Interviewer: The site on this glycosyl transferase from Bacillota is largely greasy, with leucines, isoleucines and aromatic rings spread over helices and a neighbouring loop. How does a 69-residue minibinder cover that surface while satisfying the polar groups scattered through it? Here are the sequences.

Target: MEALVLSCSTGGGHNAAAKAIVEQLKEHHHHVVFFDPYSLKSKHLAHQVGETYIKTVQMAPRLFGLIYKIGKAYSNMQHILPIDSPVYLVQKKSAQRLKAYLDEHHFDAIITTHLFCGEILSQLKRQNYQLPPIYFIATDYTCIPFEEEIEVDSFVIPSKDLEAEFKKAKVKAKEILPFGIPTKKGFHEPIAKNEAKRKLGLDENKKYILIAGGSIGVGDINETIDTLQTFLLSHRDHELIILVGNNLHLYEHLQLKYEGFKKKHLIKMTDQMPDYMKASELFISKPGGLSSTEAAVSNIPFVIVNPIPGCEDKNAQFFTSHKMAYWAKDIKNELLPCVVKALDRENQECMLFHQQKTINPYAARDLVDYIEKK

Starting binder: MSKKFFKLAMDLLFVLAGKKTDDEREDAFEEFMKKLRDKFTGSDDDFDKLYSDLRELFDDYNKVYDELQ

Here is the predicted structure of the unmutated complex.
Amino acid sequence: MEALVLSCSTGGGHNAAAKAIVEQLKEHHHHVVFFDPYSLKSKHLAHQVGETYIKTVQMAPRLFGLIYKIGKAYSNMQHILPIDSPVYLVQKKSAQRLKAYLDEHHFDAIITTHLFCGEILSQLKRQNYQLPPIYFIATDYTCIPFEEEIEVDSFVIPSKDLEAEFKKAKVKAKEILPFGIPTKKGFHEPIAKNEAKRKLGLDENKKYILIAGGSIGVGDINETIDTLQTFLLSHRDHELIILVGNNLHLYEHLQLKYEGFKKKHLIKMTDQMPDYMKASELFISKPGGLSSTEAAVSNIPFVIVNPIPGCEDKNAQFFTSHKMAYWAKDIKNELLPCVVKALDRENQECMLFHQQKTINPYAARDLVDYIEKK
Amino acid sequence: MSKKFFKLAMDLLFVLAGKKTDDEREDAFEEFMKKLRDKFTGSDDDFDKLYSDLRELFDDYNKVYDELQ
Repeated sequence: MEALVLSCSTGGGHNAAAKAIVEQLKEHHHHVVFFDPYSLKSKHLAHQVGETYIKTVQMAPRLFGLIYKIGKAYSNMQHILPIDSPVYLVQKKSAQRLKAYLDEHHFDAIITTHLFCGEILSQLKRQNYQLPPIYFIATDYTCIPFEEEIEVDSFVIPSKDLEAEFKKAKVKAKEILPFGIPTKKGFHEPIAKNEAKRKLGLDENKKYILIAGGSIGVGDINETIDTLQTFLLSHRDHELIILVGNNLHLYEHLQLKYEGFKKKHLIKMTDQMPDYMKASELFISKPGGLSSTEAAVSNIPFVIVNPIPGCEDKNAQFFTSHKMAYWAKDIKNELLPCVVKALDRENQECMLFHQQKTINPYAARDLVDYIEKK
Repeated sequence: MSKKFFKLAMDLLFVLAGKKTDDEREDAFEEFMKKLRDKFTGSDDDFDKLYSDLRELFDDYNKVYDELQ
């Protein structure tokens, strides 16, 4: 079949889930086109939208208190506020560029992991433009704001245990499909821990705690490292792997601040994330929808820190209520107890069992198989 | 809290996050409010209140922006 996969370059989670679908489609010998719809104008616009989204996510938590305070005053007055925001015109132009592209290219299915792409497609649907079946993939363990406004044929959700929530939100889809968040097959492929360490150039005699430093932020990562140094005093065979991604400022900060700390390994952008998870005894991260799913699929003990208010709180709640992670709600006081619990054999076995029970490692395959039978 | 107000506030933050300078953000805020006025169905007093509330959010955004530089 001819498949179109749409996503936006907004920090990797949405694109990584989309790339897992692309990988699966190609493995089944389908033709796949994958792009950011804003790139139909230019790479500059797509990059600008992506950077703007990232900045919005970084700034917004600091402004939620004021937004909430003001927003209470409008609870009984929202009828005077417009349905369409002033941002609508940008989306309308992008929808028309996508329409022009679709007029010249035939697709049997459209798949998207990103709210902005879902909104663009919904505008075309409201214009009565004939579209192939549209599959929207939710990438958080809750129905996030505005997802209920997207008009698609199928709504793929992270777990069957969330079906009631998405139905209550009245998502505008013909069906809800509980296939899960797509992950690249490397995360669930069997590989020995020592083999992963060798591939990464790590010492096979050491045990590693993996920290997603790029997602945690500078202040919280400093507190996390300082707290774990206490753990390392009594666990001398343990070392830290700190993923900083593309954040060169964070890399330089940690390099300088922890210059004398020899048990740290600062890792920049990598395509070997599955190998790092398999090489490690524990994963510490903010609970992004994709990264939490990757941890569960890899079957690594997981400790949640510092969720972004809103959807990440819901991801944390879902994972802890299903016994798939521990949540250190206060790094200073709770991280070390959570780490000790997560490294205890019986607690690990329980957590890893629940990860396997709840998280579908074959989400990408199951969705592609479903689309093939339509 | 009003879902429409939350969406409006987040759209304002998105518009501001796309601008690099104080002057660009001020121009973007005024253009945002001008377009919002065209679709607003409340009284002039209601709009003046909304303008004041969104101006407060704009000012707080700039304060946070300056702190992160």

Designer: Every structure and outcome discussed here is computed, so the effects are plausible but have not been confirmed by measurement. The binder starts with its first helix against the target's Phe64, Ile67 and Phe146, its second beside Pro82 and Pro86, and its third along the stretch from Met59 to Tyr74. Each variant is compared with the parent sequence, meaning the best design up to that point.

Interviewer: Take L13V. What happens to binding?

Designer: Predicted binding increases. The binder's Leu13, in the first helix, rests against the target's Ala60 and Leu63, and valine reaches both with a shorter side chain. Elsewhere, the binder's Asp53 settles against Tyr74, while its Lys3 loses a backbone hydrogen bond to Gln78 and its Lys39 leaves Pro82. The smaller residue may let the helices seat more comfortably, though the contacts offer no clear explanation. L13V enters the parent sequence.

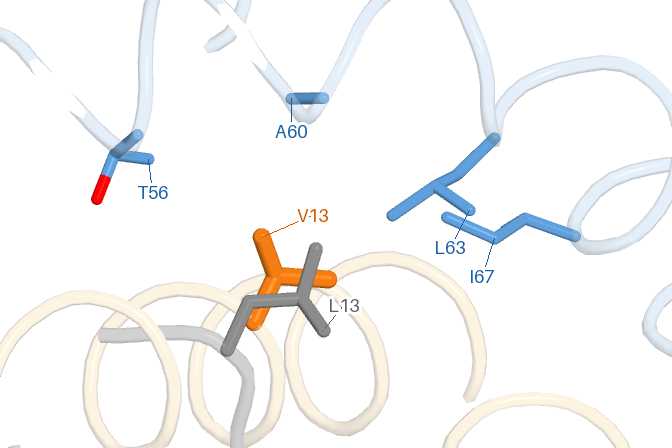
L13V, with the old side chain in gray, the new one in orange, and the target's Thr56, Ala60, Leu63 and Ile67 in blue. Throughout, dashed lines are the polar contacts of just the one model drawn; the text goes by what most predictions agree on, which may be fewer bonds.

Interviewer: Where does a variant with A9Q and F14V stand relative to the parent sequence?

Designer: Far behind in the predictions, with no reliable placement on the target. In the parent's first helix, Ala9 faces the target's Ile67, and Phe14 spans Thr52, Val87 and Phe116. Glutamine could crowd a tight nonpolar spot, and valine probably cannot fill the space of a ring. Either could be responsible, and neither is kept.

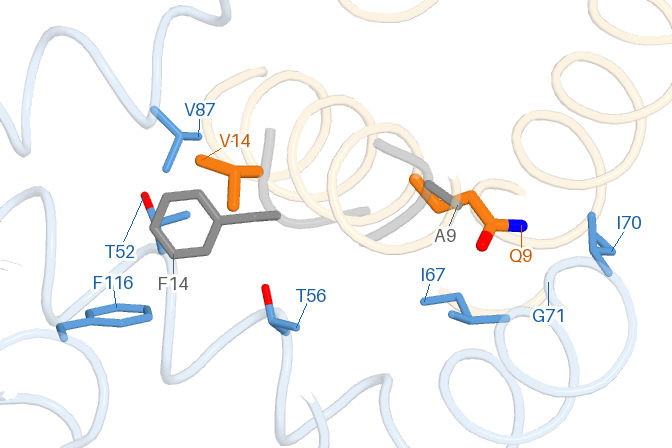
F14V and A9Q, with target residues including Thr52, Ile67, Val87 and Phe116.

Interviewer: If the binder carried K4T and D11E, would its binding get stronger?

Designer: No, it is expected to weaken. Both lie in the first helix. Lys4 runs along the target's Gln78 and Leu81 and hydrogen-bonds to the Gln78 backbone, whereas the short threonine touches only Met77. Glu11 preserves the hydrogen bond from Asp11 to the target's Ser85 but loses contact with Val87. The binder's Leu50 gains a backbone hydrogen bond to Tyr74, apparently too little to compensate. The two mutations cannot be judged separately, and both are dropped.

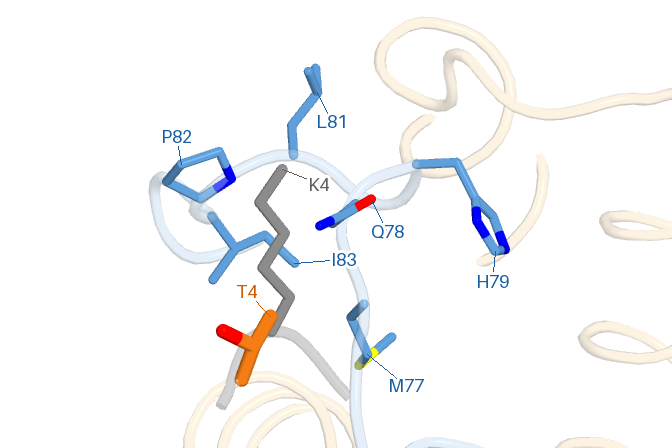
K4T, with the target's Met77, Gln78, Leu81 and neighbouring residues.

Interviewer: Suppose M1F were present. Would this be a poorer binder?

Designer: Yes, a much poorer one by prediction. The binder's Met1, just before the first helix, lies against the target's Tyr68 and Gly71. Phenylalanine retains these, reaches Phe146 and makes a backbone hydrogen bond to Ser75. Farther along, the binder's Phe14 picks up Thr56 while its Val13 leaves Ala60. The rigid ring may be nudging the helix out of position, but the contacts alone would not suggest such a drop. Met1 stays.

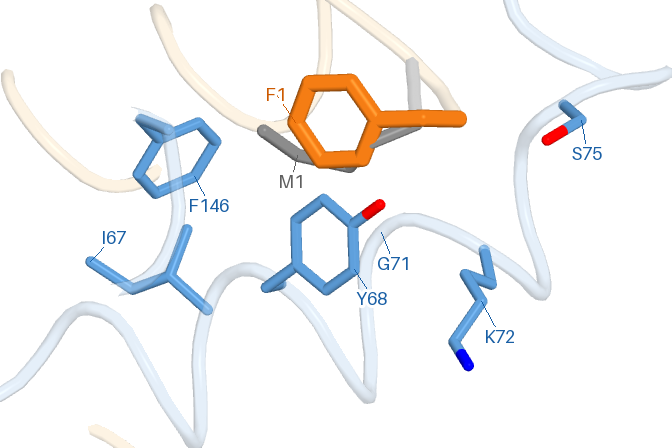
M1F, with the old binder laid onto the new pose, near the target's Tyr68, Gly71, Ser75 and Phe146.

Interviewer: What does D60E do to binding?

Designer: Predicted binding stays about where it is. The binder's Asp60, in the third helix, touches the target's Leu63 and Leu66, and glutamate does likewise, while the binder's Lys39 returns to Pro82. The charge is unchanged, and there seems to be room for the extra methylene without any benefit from it. The parent keeps Asp60.

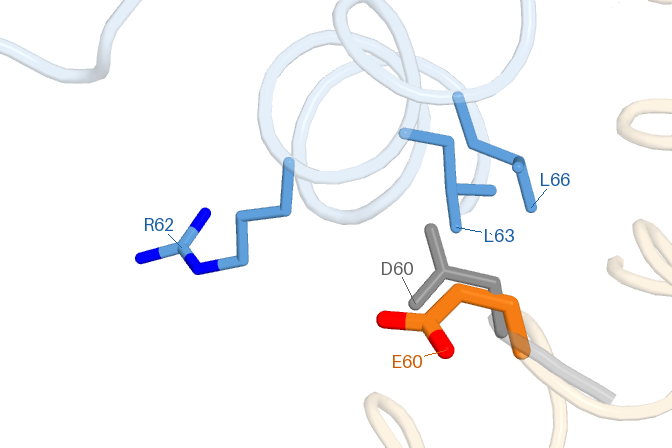
D60E, with the target's Arg62, Leu63 and Leu66.

Interviewer: How does the K39F variant compare with the parent sequence?

Designer: It falls far behind, and the prediction finds no dependable bound arrangement. The binder's Lys39, in the second helix, only grazes the target's Pro82, Asp84 and Leu89. With no trustworthy new contacts to inspect, I can only infer that a bulky ring suits this partly polar loop less well than a flexible chain with a polar tip. The mutation is discarded.

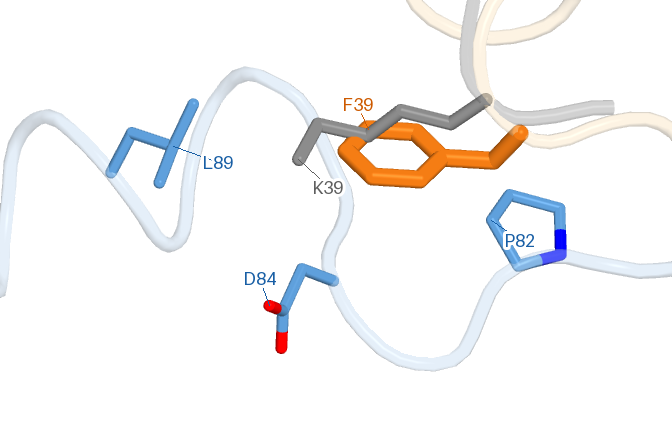
K39F, with the variant laid onto the earlier design's pose, beside the target's Pro82, Asp84 and Leu89.

Interviewer: With G18S and K39Q, would the binder hold on more strongly?

Designer: Yes, it is predicted to. Gly18, in the first helix, hardly reaches the target's Thr52, but serine rests against it, and is also generally more comfortable in a helix. Gln39 turns the lysine's glancing approach into contact with Pro82 and a hydrogen bond to the Asp84 backbone. The binder's Ala17 loses touch with Thr56. Each mutation adds something plausible, so the credit belongs to the pair, and both join the parent sequence.

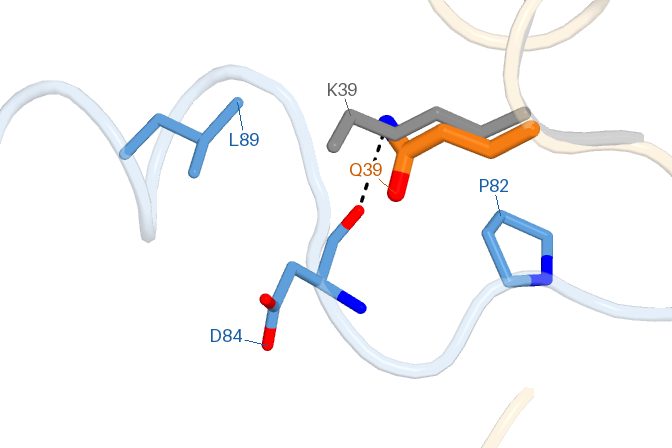
K39Q, with the target's Pro82, Asp84 and Leu89.

Interviewer: Suppose the binder had A9V. Would it bind less well?

Designer: Yes, modelled binding is weaker. Valine meets the target's Ile67 just as Ala9 does, but the surroundings shift. The binder's Ser2 loses Tyr74 and its hydrogen bond to Gln78, and its Met10 leaves Phe64, although its Phe5 gains Leu81 and its Leu57 gains Leu66. I infer that this spot has room for little more than a methyl group, which would also fit the earlier variant containing glutamine here. Ala9 remains.

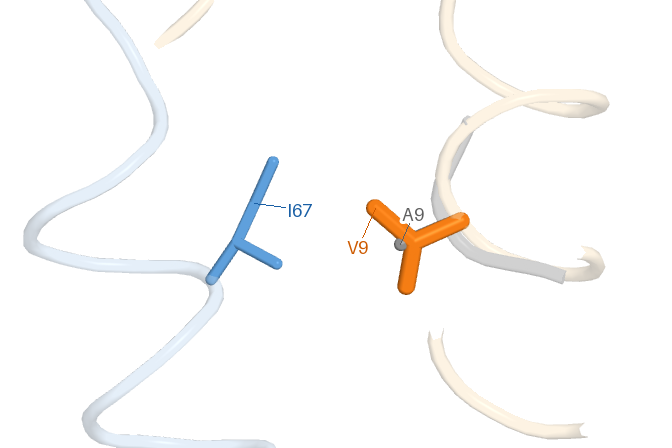
A9V, with the target's Ile67.

Interviewer: Introduce F40H and L68M together. What happens to binding?

Designer: It holds roughly steady in the prediction. His40, in the loop after the second helix, sits on the target's Ile80 as Phe40 does. Met68, at the end of the third helix, keeps the leucine's contact with Arg62 and adds Met59. Other contacts trade off: the binder's Lys7 forms a salt bridge with Glu149, for example, while its Phe14 loses Val87. Ring for ring and one nonpolar chain for another appear tolerable at these edges, but neither is adopted.

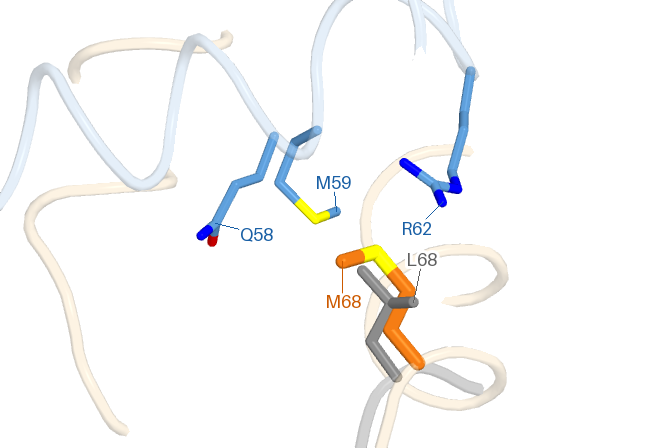
L68M, with the target's Gln58, Met59 and Arg62.

Interviewer: Where do T41N and L57M leave the binder relative to the parent sequence?

Designer: About level in predicted binding. Thr41, in that same binder loop, only brushes the target's His79 and Ile80, whereas Asn41 lies against Ile80 with a hydrogen bond between their backbones. In the third helix, Leu57 touches the target's Leu63 and Ile67, and methionine exchanges Leu63 for Ile70. The binder's Glu56 also gains Ile70, but its Gln39 loses the bond to Asp84. Gains and losses may cancel, and the parent is unchanged.

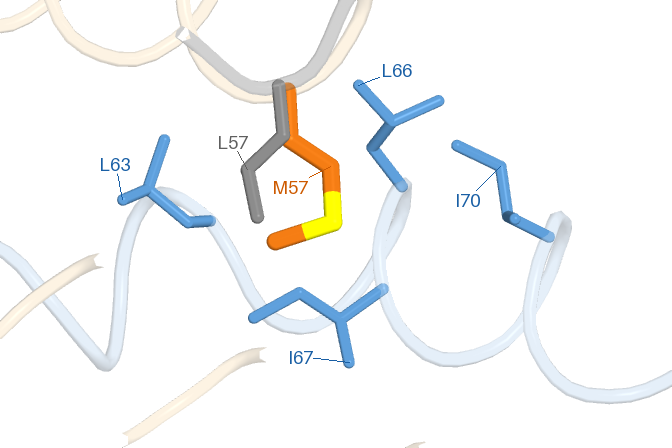
L57M, with the target's Leu63, Leu66, Ile67 and Ile70.

Interviewer: Would F5L with V13N strengthen binding?

Designer: No, it is expected to weaken sharply, and no convincing complex emerges. In the parent's first helix, Phe5 covers the target's Ile67, Ile70, Gly71 and Tyr74, while Val13 meets Ala60 and Leu63. Leucine lacks the ring's broad face, and asparagine brings an amide to a greasy spot where it would probably find no hydrogen-bond partner. Either or both could undo the interface, and both are left out.

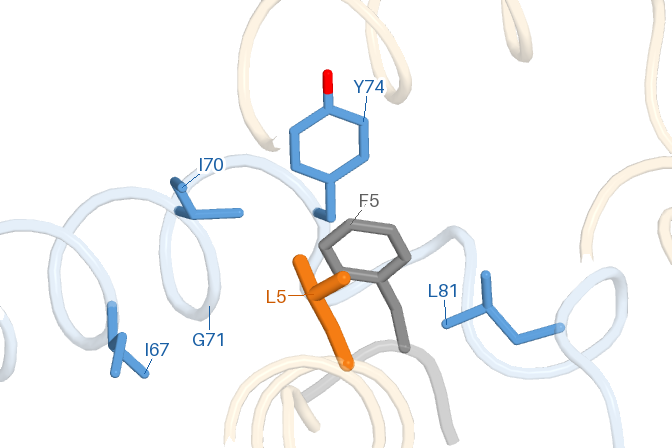
F5L, with the target's Ile67, Ile70, Gly71, Tyr74 and Leu81.

Interviewer: Suppose M10N and D11Q were present. Would the binder be worse off?

Designer: Yes, by a large predicted margin. From the first helix, Met10 stretches across the target's Ala60, Phe64 and Phe146, and asparagine retains only Phe146. Gln11 still hydrogen-bonds to Ser85 and touches Val87, though it no longer nestles against the serine. The salt bridge from the binder's Lys7 to Glu149 appears here too, without rescuing the variant. Losing methionine's nonpolar reach is a plausible cause, but it is not isolated. Neither mutation goes forward.

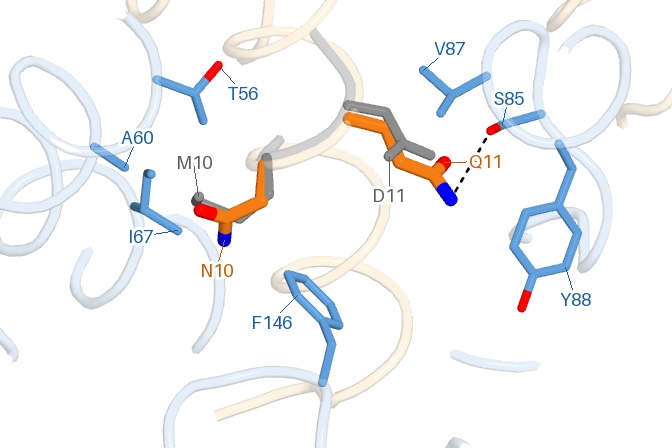
M10N and D11Q, with target residues including Ala60, Ser85, Val87 and Phe146.

Interviewer: What becomes of binding with Q39E?

Designer: It decreases in the prediction. Glutamate still touches the target's Pro82, but glutamine's hydrogen bond to the Asp84 backbone disappears, and the binder's Tyr65 leaves Lys55. The shapes are nearly identical, which points to chemistry: a carboxylate cannot donate a hydrogen bond, and it puts negative charge near Asp84. Charge may matter considerably, since the T41N and L57M variant loses the same bond and stays level. Gln39 is retained.

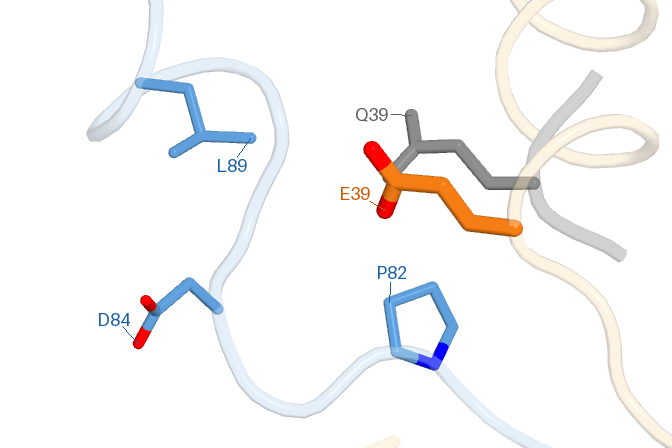
Q39E, with the target's Pro82, Asp84 and Leu89.

Interviewer: Where does a variant with K34E and L50F stand against the parent sequence?

Designer: Ahead of it in predicted binding. Position 34, in the second helix, makes no lasting target contact as either lysine or glutamate. Phe50, in the third helix, meets the target's Tyr74 and Leu81 as Leu50 does, but with a wider surface. The binder also draws closer to the target's loop: Leu36 gains Ser85, Gln39 gains side-chain contact with Asp84, and Phe40 gains Pro82, although Tyr65 leaves Lys55. Better filling by the ring is a reasonable inference, but the charge reversal could contribute indirectly. Both are carried forward.

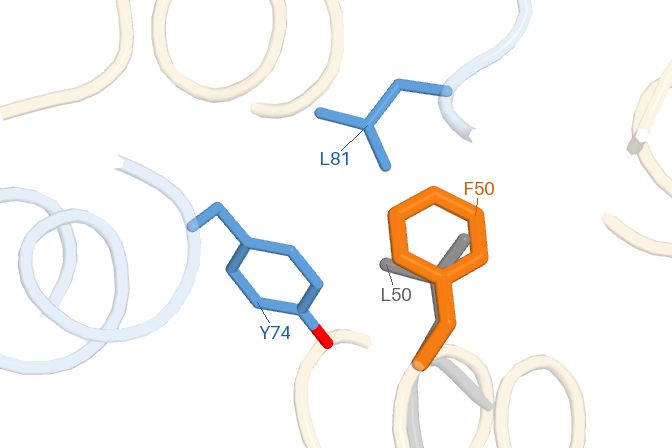
L50F, with the target's Tyr74 and Leu81.

Interviewer: If the binder carried F6K and D53Q, would it bind more tightly?

Designer: No, weaker binding is predicted. Phe6, in the first helix, sits among the target's Phe64, Ile67, Tyr68 and Phe146, and lysine keeps only Phe146. Gln53, in the third helix, reproduces the aspartate's contacts with Ile70 and Tyr74, including the hydrogen bond to the tyrosine. The binder's Leu57 gains Leu66 while its Leu36 loses Ser85. I suspect the loss of a ring from an aromatic cluster, though the mutations are not separated. Neither is kept.

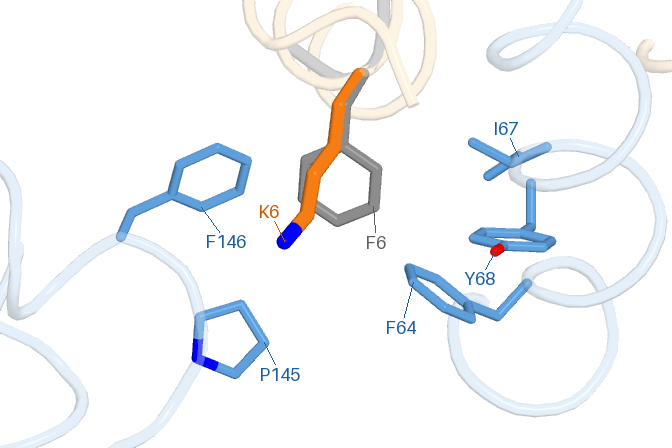
F6K, with the target's Phe64, Ile67, Tyr68, Pro145 and Phe146.

Interviewer: Which design comes out best overall?

Designer: The one carrying L13V, G18S, K34E, K39Q and L50F. It has a confidently modelled interface and is predicted to bind far better than the starting binder.

Final binder: MSKKFFKLAMDLVFVLASKKTDDEREDAFEEFMEKLRDQFTGSDDDFDKFYSDLRELFDDYNKVYDELQ

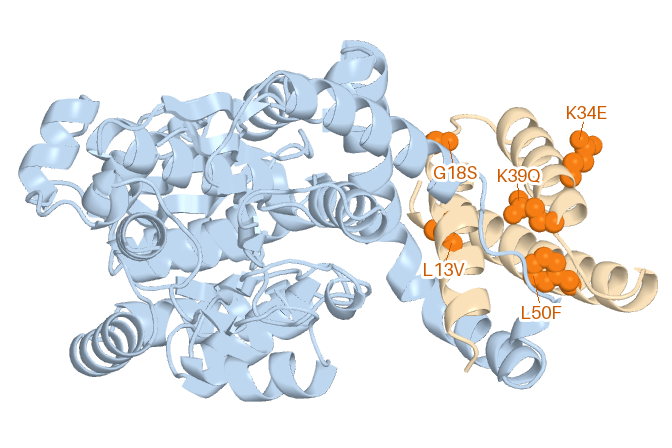
The whole final complex, with the target in pale blue, the binder in pale orange, and side chains that differ from the start as orange spheres.

Interviewer: What does this target want from a binder?

Designer: The predictions favor a nonpolar face on the binder's first helix, with sizes matched to the surface. That means rings at 5, 6 and 14, against the target's Tyr74, Phe64 and Phe116 respectively, a long nonpolar chain at 10, alanine at 9, and compact valine at 13. The best design also has phenylalanine at 50, against Tyr74 and Leu81.

Around that core, they favor polar groups with partners: the binder's Ser2 and Lys4 at Gln78, Asp11 at Ser85, Asp53 at Tyr74, and a neutral amide at 39 for the Asp84 backbone, with Ser18 resting on Thr52. Binder positions 40, 41, 57, 60 and 68 appear to accept modest substitutions. Much of this evidence comes from paired mutations, so individual preferences are provisional.

The predictions argue against phenylalanine at 1 or 39, an acid at 39, extra bulk at 9, and shrinking the first helix's rings or making its nonpolar face polar. On this surface, they favor a close fit over simply adding contacts.